Designing a nanobody against an Enterococcaceae glutaredoxin domain-containing protein

The surface our nanobody covers has two neighboring parts: a helix that runs into a short loop, and a strand with backbone groups available for pairing. It belongs to a glutaredoxin domain-containing protein from Enterococcaceae. The binder's CDR2 lies against the helix, while its CDR3 runs along the strand.

The target sequence is: MKTQQLTIYTRPTCLDCQDLKLFLNENNVAYLLKEVATGSQEEEELIALTGNRIVPTLHFQPKGLFKKAQLFTGFAANRQAIIKLLTLA

The starting nanobody is: DVQLVESGGGLVQAGGSLGLSCAASGTISSDNIMGWYRQAPGKQREMVATSYPGGPDIYADSAKGRFTISRDNAKNTVYLQMNSLKPEDTAVYYCNYTDRLSPNVLILYWGQGTQVTVSS

Co-folded model of the target and the binder:
Amino acid sequence: MKTQQLTIYTRPTCLDCQDLKLFLNENNVAYLLKEVATGSQEEEELIALTGNRIVPTLHFQPKGLFKKAQLFTGFAANRQAIIKLLTLA
Amino acid sequence: DVQLVESGGGLVQAGGSLGLSCAASGTISSDNIMGWYRQAPGKQREMVATSYPGGPDIYADSAKGRFTISRDNAKNTVYLQMNSLKPEDTAVYYCNYTDRLSPNVLILYWGQGTQVTVSS
Repeated sequence: MKTQQLTIYTRPTCLDCQDLKLFLNENNVAYLLKEVATGSQEEEELIALTGNRIVPTLHFQPKGLFKKAQLFTGFAANRQAIIKLLTLA
Repeated sequence: DVQLVESGGGLVQAGGSLGLSCAASGTISSDNIMGWYRQAPGKQREMVATSYPGGPDIYADSAKGRFTISRDNAKNTVYLQMNSLKPEDTAVYYCNYTDRLSPNVLILYWGQGTQVTVSS
């Protein structure tokens, strides 16, 4: 992850969120964690990014002046794409 | 692809006002999300305000009551009116354009940013 910052939006009771955290930790992937509570500023940010409040959401934001980024809704649903992006294969 | 051009940044004294604008060009969708983020040195980029075509605007707590986002869909342009500026509003302000590629994937485009500096 040389040119991107990963932020994940999660809830504590979300199984897909826990699977994502385990996956990222096991692969030594750095991320910023935002726990989403109903009515919180973090929930408002998630809605602003995606138009919904679905977790987990992975926001791959480029560092510096890179102009294009990807955002994924769901870990299991996007597992292969996320793996490919993280390995930069 | 989408290109974004921000303008309106500058130096202003605390209590002052600035208006930012961001024009989008290229392959523009009808249901895009546009908004403003900011990043101060040593901090992560944070949402300031976000607008949908015909939808409710969303503001960070730090912006509520002082900042107003507006949009001109005919010009594909989003604006941020910033009033009652404080030194802690000092940051590079980035325009964001978000488009949906599939139900589970979005592409986000970012402008190069415009510097806002609020002196005490």

All structures and outcomes here are computed, and none comes from an assay. Numbering is sequential along each chain, with no antibody scheme. Each mutant is made from the best design so far, the incumbent, and compared with it.

Problem. Binder Thr50, in CDR2, rests against Ala48 of the target helix. What is T50I likely to do to binding?

Solution. Likely nothing, so the incumbent stays. Ile50 meets the same alanine, while binder Ile58 loses touch with target Ile47. The extra hydrocarbon seems to find nothing new to cover.

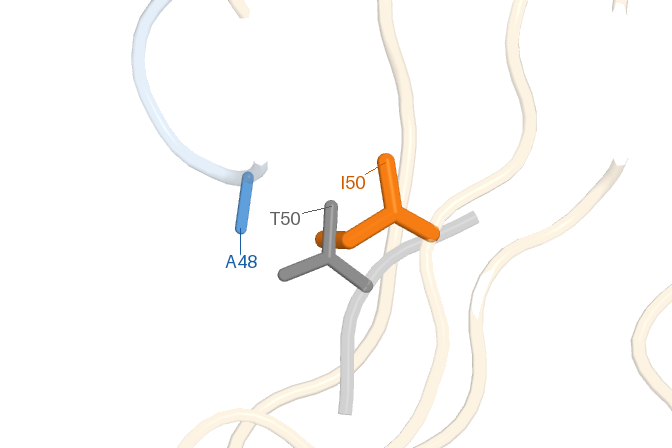
T50I beside target Ala48, with the old side chain gray, the new one orange and target residues blue. In every panel, a dashed line is a polar contact in that particular model; the discussion ignores those that don't recur across predictions.

Problem. Binder Leu108, in CDR3, touches target His59, Ala69 and Leu71, and pairs its backbone with Ala69. Does L108F make the binder stickier?

Solution. No, it is predicted to be far less sticky, and leucine stays. No reliable bound arrangement emerges. A rigid aromatic ring may be too bulky to fit beside the paired backbones.

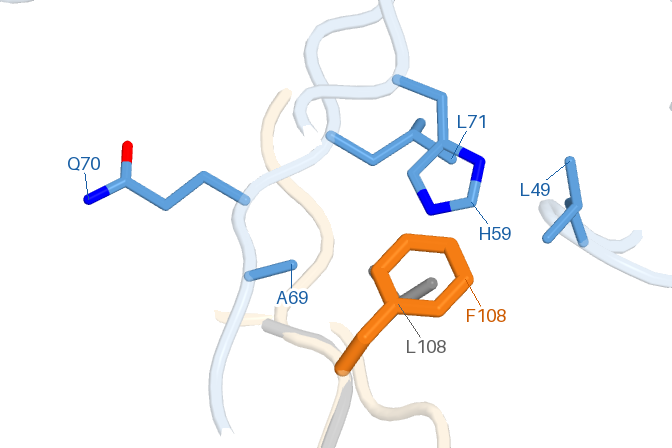
L108F overlaid on the earlier pose, near target His59, Ala69 and Leu71.

Problem. Binder Tyr52, in CDR2, hydrogen-bonds to the backbone of target Ile47 and lies against target Gly51. How would you rate Y52E for binding?

Solution. Neutral, most likely, and it is not kept. Glu52 loses the hydrogen bond and only grazes Gly51, which suggests that the tyrosine's bond brings little net benefit.

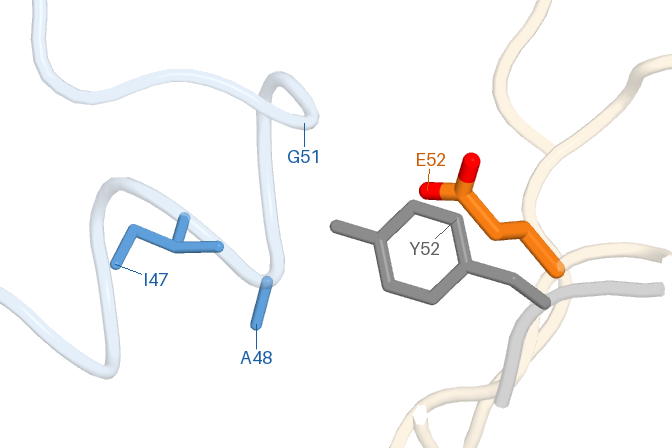
Y52E near target Ile47, Ala48 and Gly51.

Problem. Binder Ile58, in CDR2, covers target Glu44, Ile47 and Ala48, while binder Thr98, in CDR3, just brushes target Leu49. What do I58L and T98I together do to the strength of the complex?

Solution. They strengthen it greatly in the prediction, and this mutant becomes the incumbent. Leu58 keeps the same partners, Ile98 settles against Leu49, and binder Met47 shifts from target Ala48 to Glu44. Better burial of Leu49 is a plausible reason, but neither mutation is tested alone.

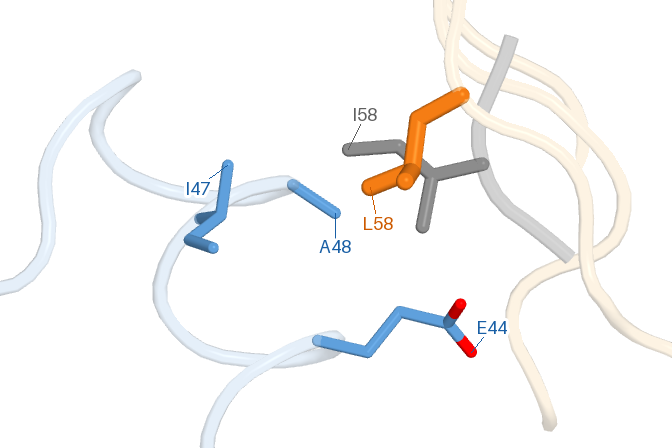
I58L beside target Glu44, Ile47 and Ala48.

Problem. Binder Ile33, in CDR1, leans on target Thr50 at the helix end. Is I33S affinity-enhancing, affinity-reducing or neutral?

Solution. Affinity-reducing, as modelled, so isoleucine stays. Ser33 makes no lasting contact, and binder Met47 loses target Glu44. Serine is probably too short to cover the threonine.

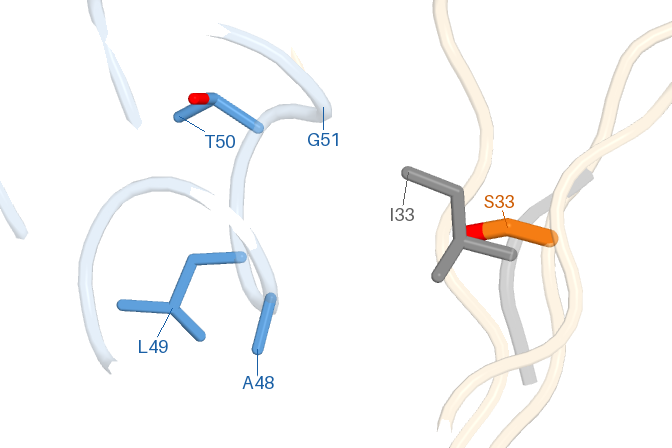
I33S near target Ala48, Leu49, Thr50 and Gly51.

Problem. Binder Asn104, in CDR3, pairs its backbone with that of target Thr73. Does N104T improve recognition of the target?

Solution. No, predicted recognition is about the same, and the incumbent stands. Thr104 keeps the pairing, nestles against Thr73 and hydrogen-bonds to target Asn78. These additions may only repay the cost of displacing water.

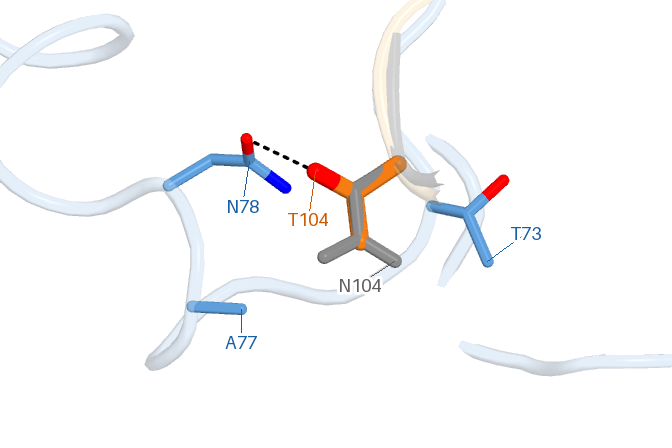
N104T beside target Thr73, Ala77 and Asn78.

Problem. Binder Leu58 covers target Glu44, Ile47 and Ala48, and binder Arg100, in CDR3, hydrogen-bonds to the backbone of target Thr50. What are L58T and R100E together likely to do to binding?

Solution. Likely diminish it sharply, and neither is kept. The mutant finds no dependable placement. Threonine offers less nonpolar surface, and glutamate cannot donate a hydrogen bond to a backbone carbonyl, so either could be responsible.

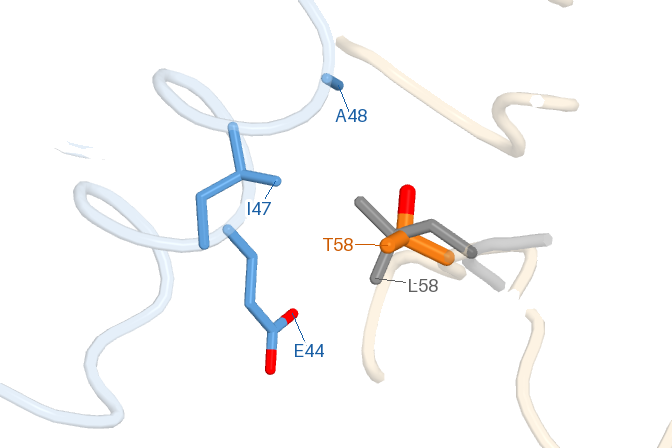
L58T near target Glu44, Ile47 and Ala48.

Problem. Binder Gly55, in CDR2, has no consistent partner on the target. Does G55Q make the binder stickier?

Solution. Yes, it is predicted to be stickier, and this mutant takes over as incumbent. Gln55 hydrogen-bonds to the backbone of target Gly51. Its side chain apparently bridges a gap to the loop that glycine leaves open.

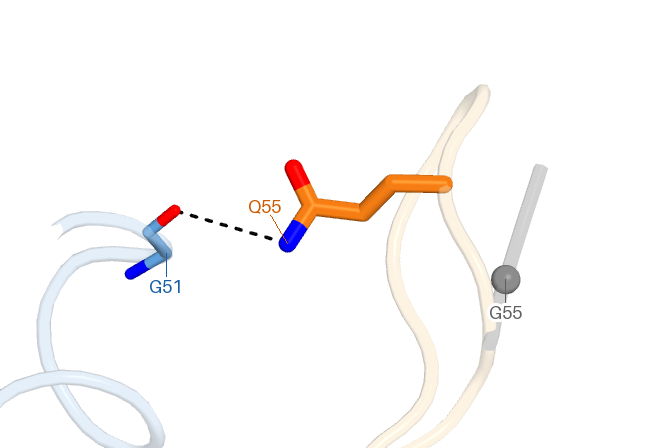
G55Q beside target Gly51.

Problem. Binder Ile33 touches target Thr50. Binder Leu106, in CDR3, touches target Thr50 and Leu71, and pairs its backbone with Leu71. How would you rate I33K with L106H?

Solution. Very harmful, most likely, and both are dropped. No credible complex is predicted. Two polar replacements may spoil the nonpolar cover over target Thr50, though their shares cannot be separated.

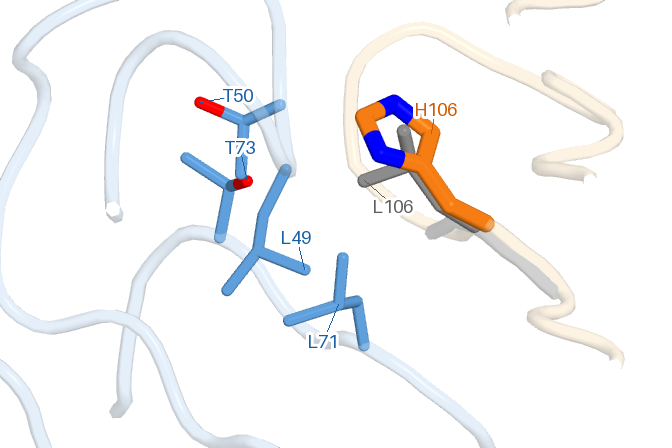
L106H near target Leu49, Thr50, Leu71 and Thr73.

Problem. In CDR3, binder Ile107 lies against target Lys68 and Gln70, while binder Leu108 pairs with target Ala69 and touches Leu71. What do I107P and L108F do to the strength of the complex?

Solution. They weaken it greatly in the prediction, so the incumbent holds. The mutant has no convincing docked position. Proline could distort the paired strand, but L108F alone has a similarly large cost on the starting design, so proline's part is unknown.

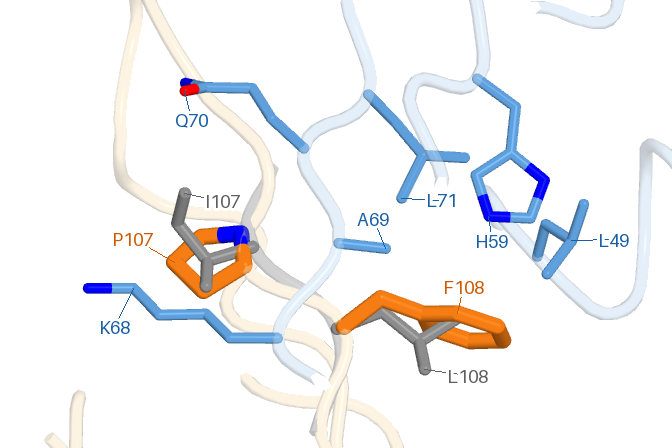
I107P and L108F overlaid on the earlier pose, along target Lys68 to Leu71.

Problem. Binder Asn104 still pairs its backbone with target Thr73. With Gln55 now in the binder, is N104T affinity-enhancing, affinity-reducing or neutral?

Solution. Neutral by prediction, and asparagine remains. Thr104 again adds contacts with target Thr73 and Asn78, and binder Tyr52 gains a hydrogen bond to the backbone of target Ala48. More contacts need not make a better design.

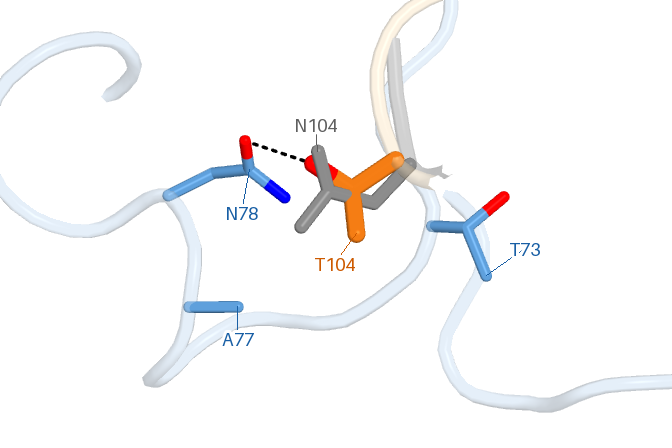
N104T with target Thr73, Ala77 and Asn78.

Problem. Binder Leu106 spans helix and strand, touching target Thr50 and Leu71. Does L106D improve recognition?

Solution. No, computed recognition worsens greatly, and leucine stays. No trustworthy binding mode appears. Aspartate probably loses the nonpolar contact while placing a charge where water cannot easily reach it.

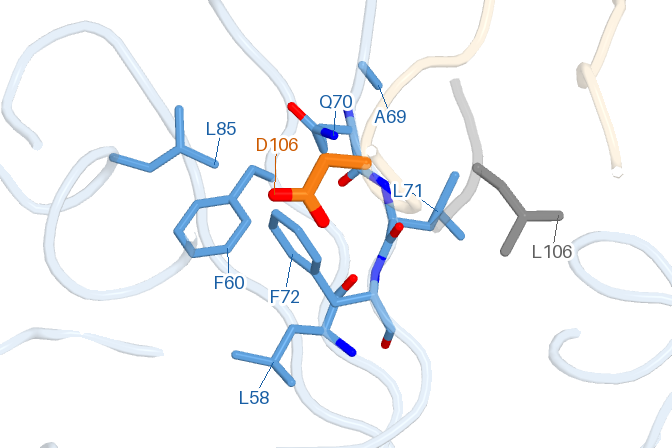
L106D overlaid on the earlier pose, near target Gln70, Leu71 and Phe72.

Problem. Binder Tyr52 now rests on target Ile47 and Gly51, still hydrogen-bonding to the Ile47 backbone. What is Y52F likely to do to binding?

Solution. Likely enhance it, and the mutant becomes the incumbent. Phe52 gives up the hydrogen bond but covers target Ala48 as well as Ile47 and Gly51. Without its hydroxyl the ring may sit more snugly, and the neutral Y52E agrees that the bond is dispensable.

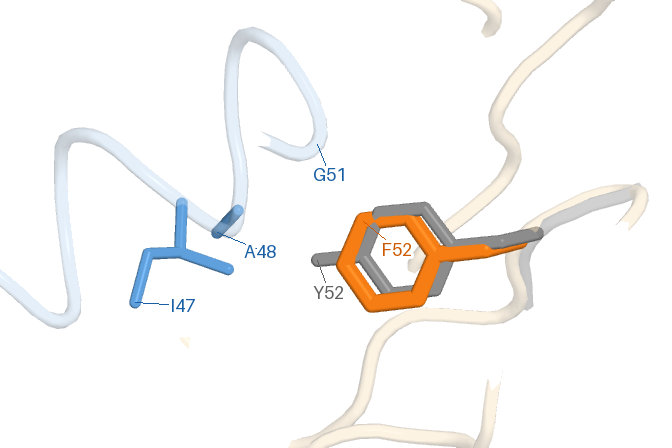
Y52F beside target Ile47, Ala48 and Gly51.

Problem. Binder Leu106 sits against target Thr50 and Leu71, its backbone paired with the latter. Does L106K make the binder stickier?

Solution. No, it is expected to be less sticky, and it is set aside. Lys106 preserves those contacts, but binder Leu108 loses target Leu71. Lysine's long hydrocarbon stem may partly imitate leucine while holding its charge away, which would explain a milder loss than with aspartate.

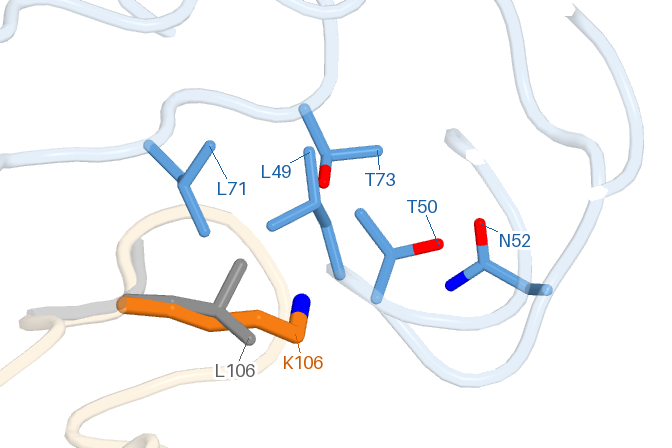
L106K near target Thr50, Asn52 and Leu71.

Problem. Binder Ile98 presses against Leu49 of the target helix. How would you rate I98Q for binding?

Solution. Harmful, most likely, so isoleucine remains. Gln98 still touches Leu49 and adds a hydrogen bond to the backbone of target Ala48. Among other shifts, binder Asp61 comes near the like-charged target Glu44. That repulsion, or the cost of burying an amide, may outweigh the new bond.

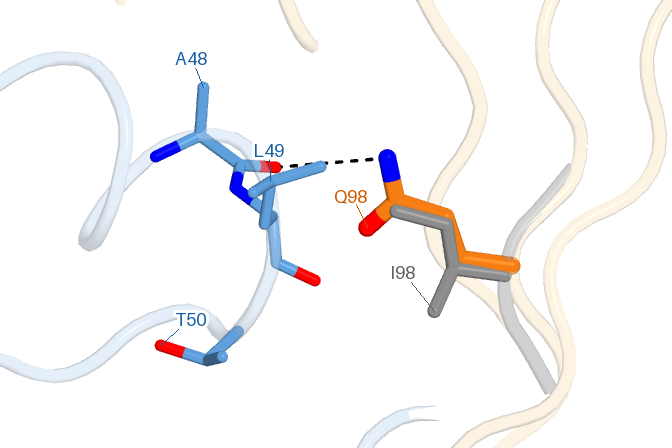
I98Q beside target Ala48, Leu49 and Thr50.

Problem. Binder Thr50 sits on target Ala48. What does T50R do to the strength of the complex?

Solution. It weakens the modelled complex severely and is not carried forward. The binder can no longer be placed with confidence. Since isoleucine is tolerated here, arginine's length or charge is the probable obstacle.

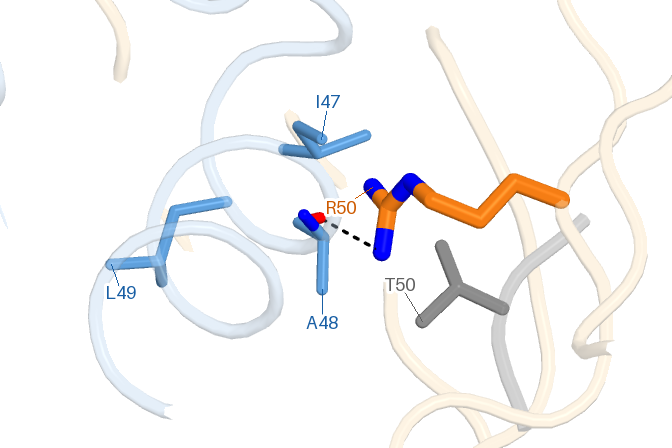
T50R near target Ile47, Ala48 and Leu49.

Problem. Binder Leu58 covers target Glu44, Ile47 and Ala48, and binder Ile98 meets target Leu49. Is L58N with I98L affinity-enhancing, affinity-reducing or neutral?

Solution. Strongly affinity-reducing, by prediction, and the incumbent stays. Asn58 has no stable partner, and Leu98 meets target Thr50 instead of Leu49. Binder Ile33, Met47 and Thr50 lose their helix contacts, although binder Leu106 and Trp110 gain hydrogen bonds to target Gln70 and Lys67. The hold on the helix seems to loosen, through either mutation or both.

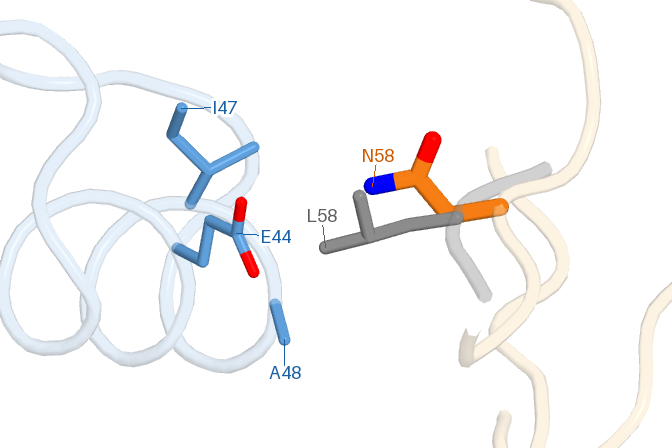
L58N near target Glu44, Ile47 and Ala48.

The best design overall carries Y52F, G55Q, I58L and T98I. It is predicted to bind far better than the start, with a confidently modelled interface.

Its sequence is: DVQLVESGGGLVQAGGSLGLSCAASGTISSDNIMGWYRQAPGKQREMVATSFPGQPDLYADSAKGRFTISRDNAKNTVYLQMNSLKPEDTAVYYCNYIDRLSPNVLILYWGQGTQVTVSS

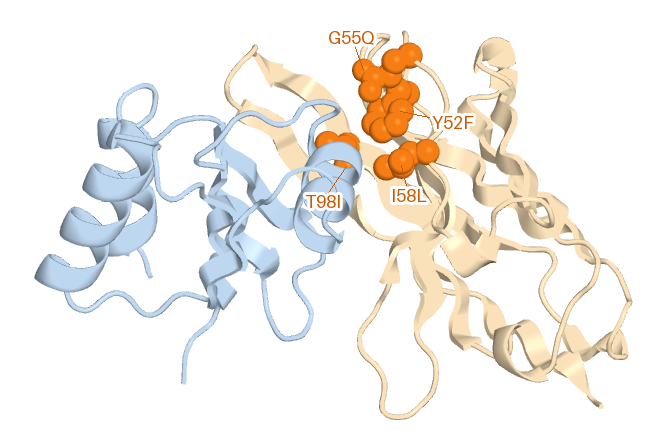
The final complex, with the target pale blue, the binder pale orange and side chains that differ from the start as orange spheres.

What, then, does this target want? Over its helix, the predictions favor nonpolar binder side chains: Phe52 and Leu58 on target Ile47 and Ala48, Ile98 on target Leu49, and Ile33 on target Thr50. Binder position 50 suits a modest, uncharged residue. Where the helix gives way to the loop, long hydrogen-bond donors, binder Arg100 and Gln55, reach the target backbone.

Along the target strand, the predictions favor backbone pairing through binder positions 104, 106 and 108, with asparagine or threonine at the first and leucine at the other two. In the binder, they argue against charge at 106, phenylalanine at 108, arginine at 50, and polar replacements at 33 or 98, even one that adds a hydrogen bond.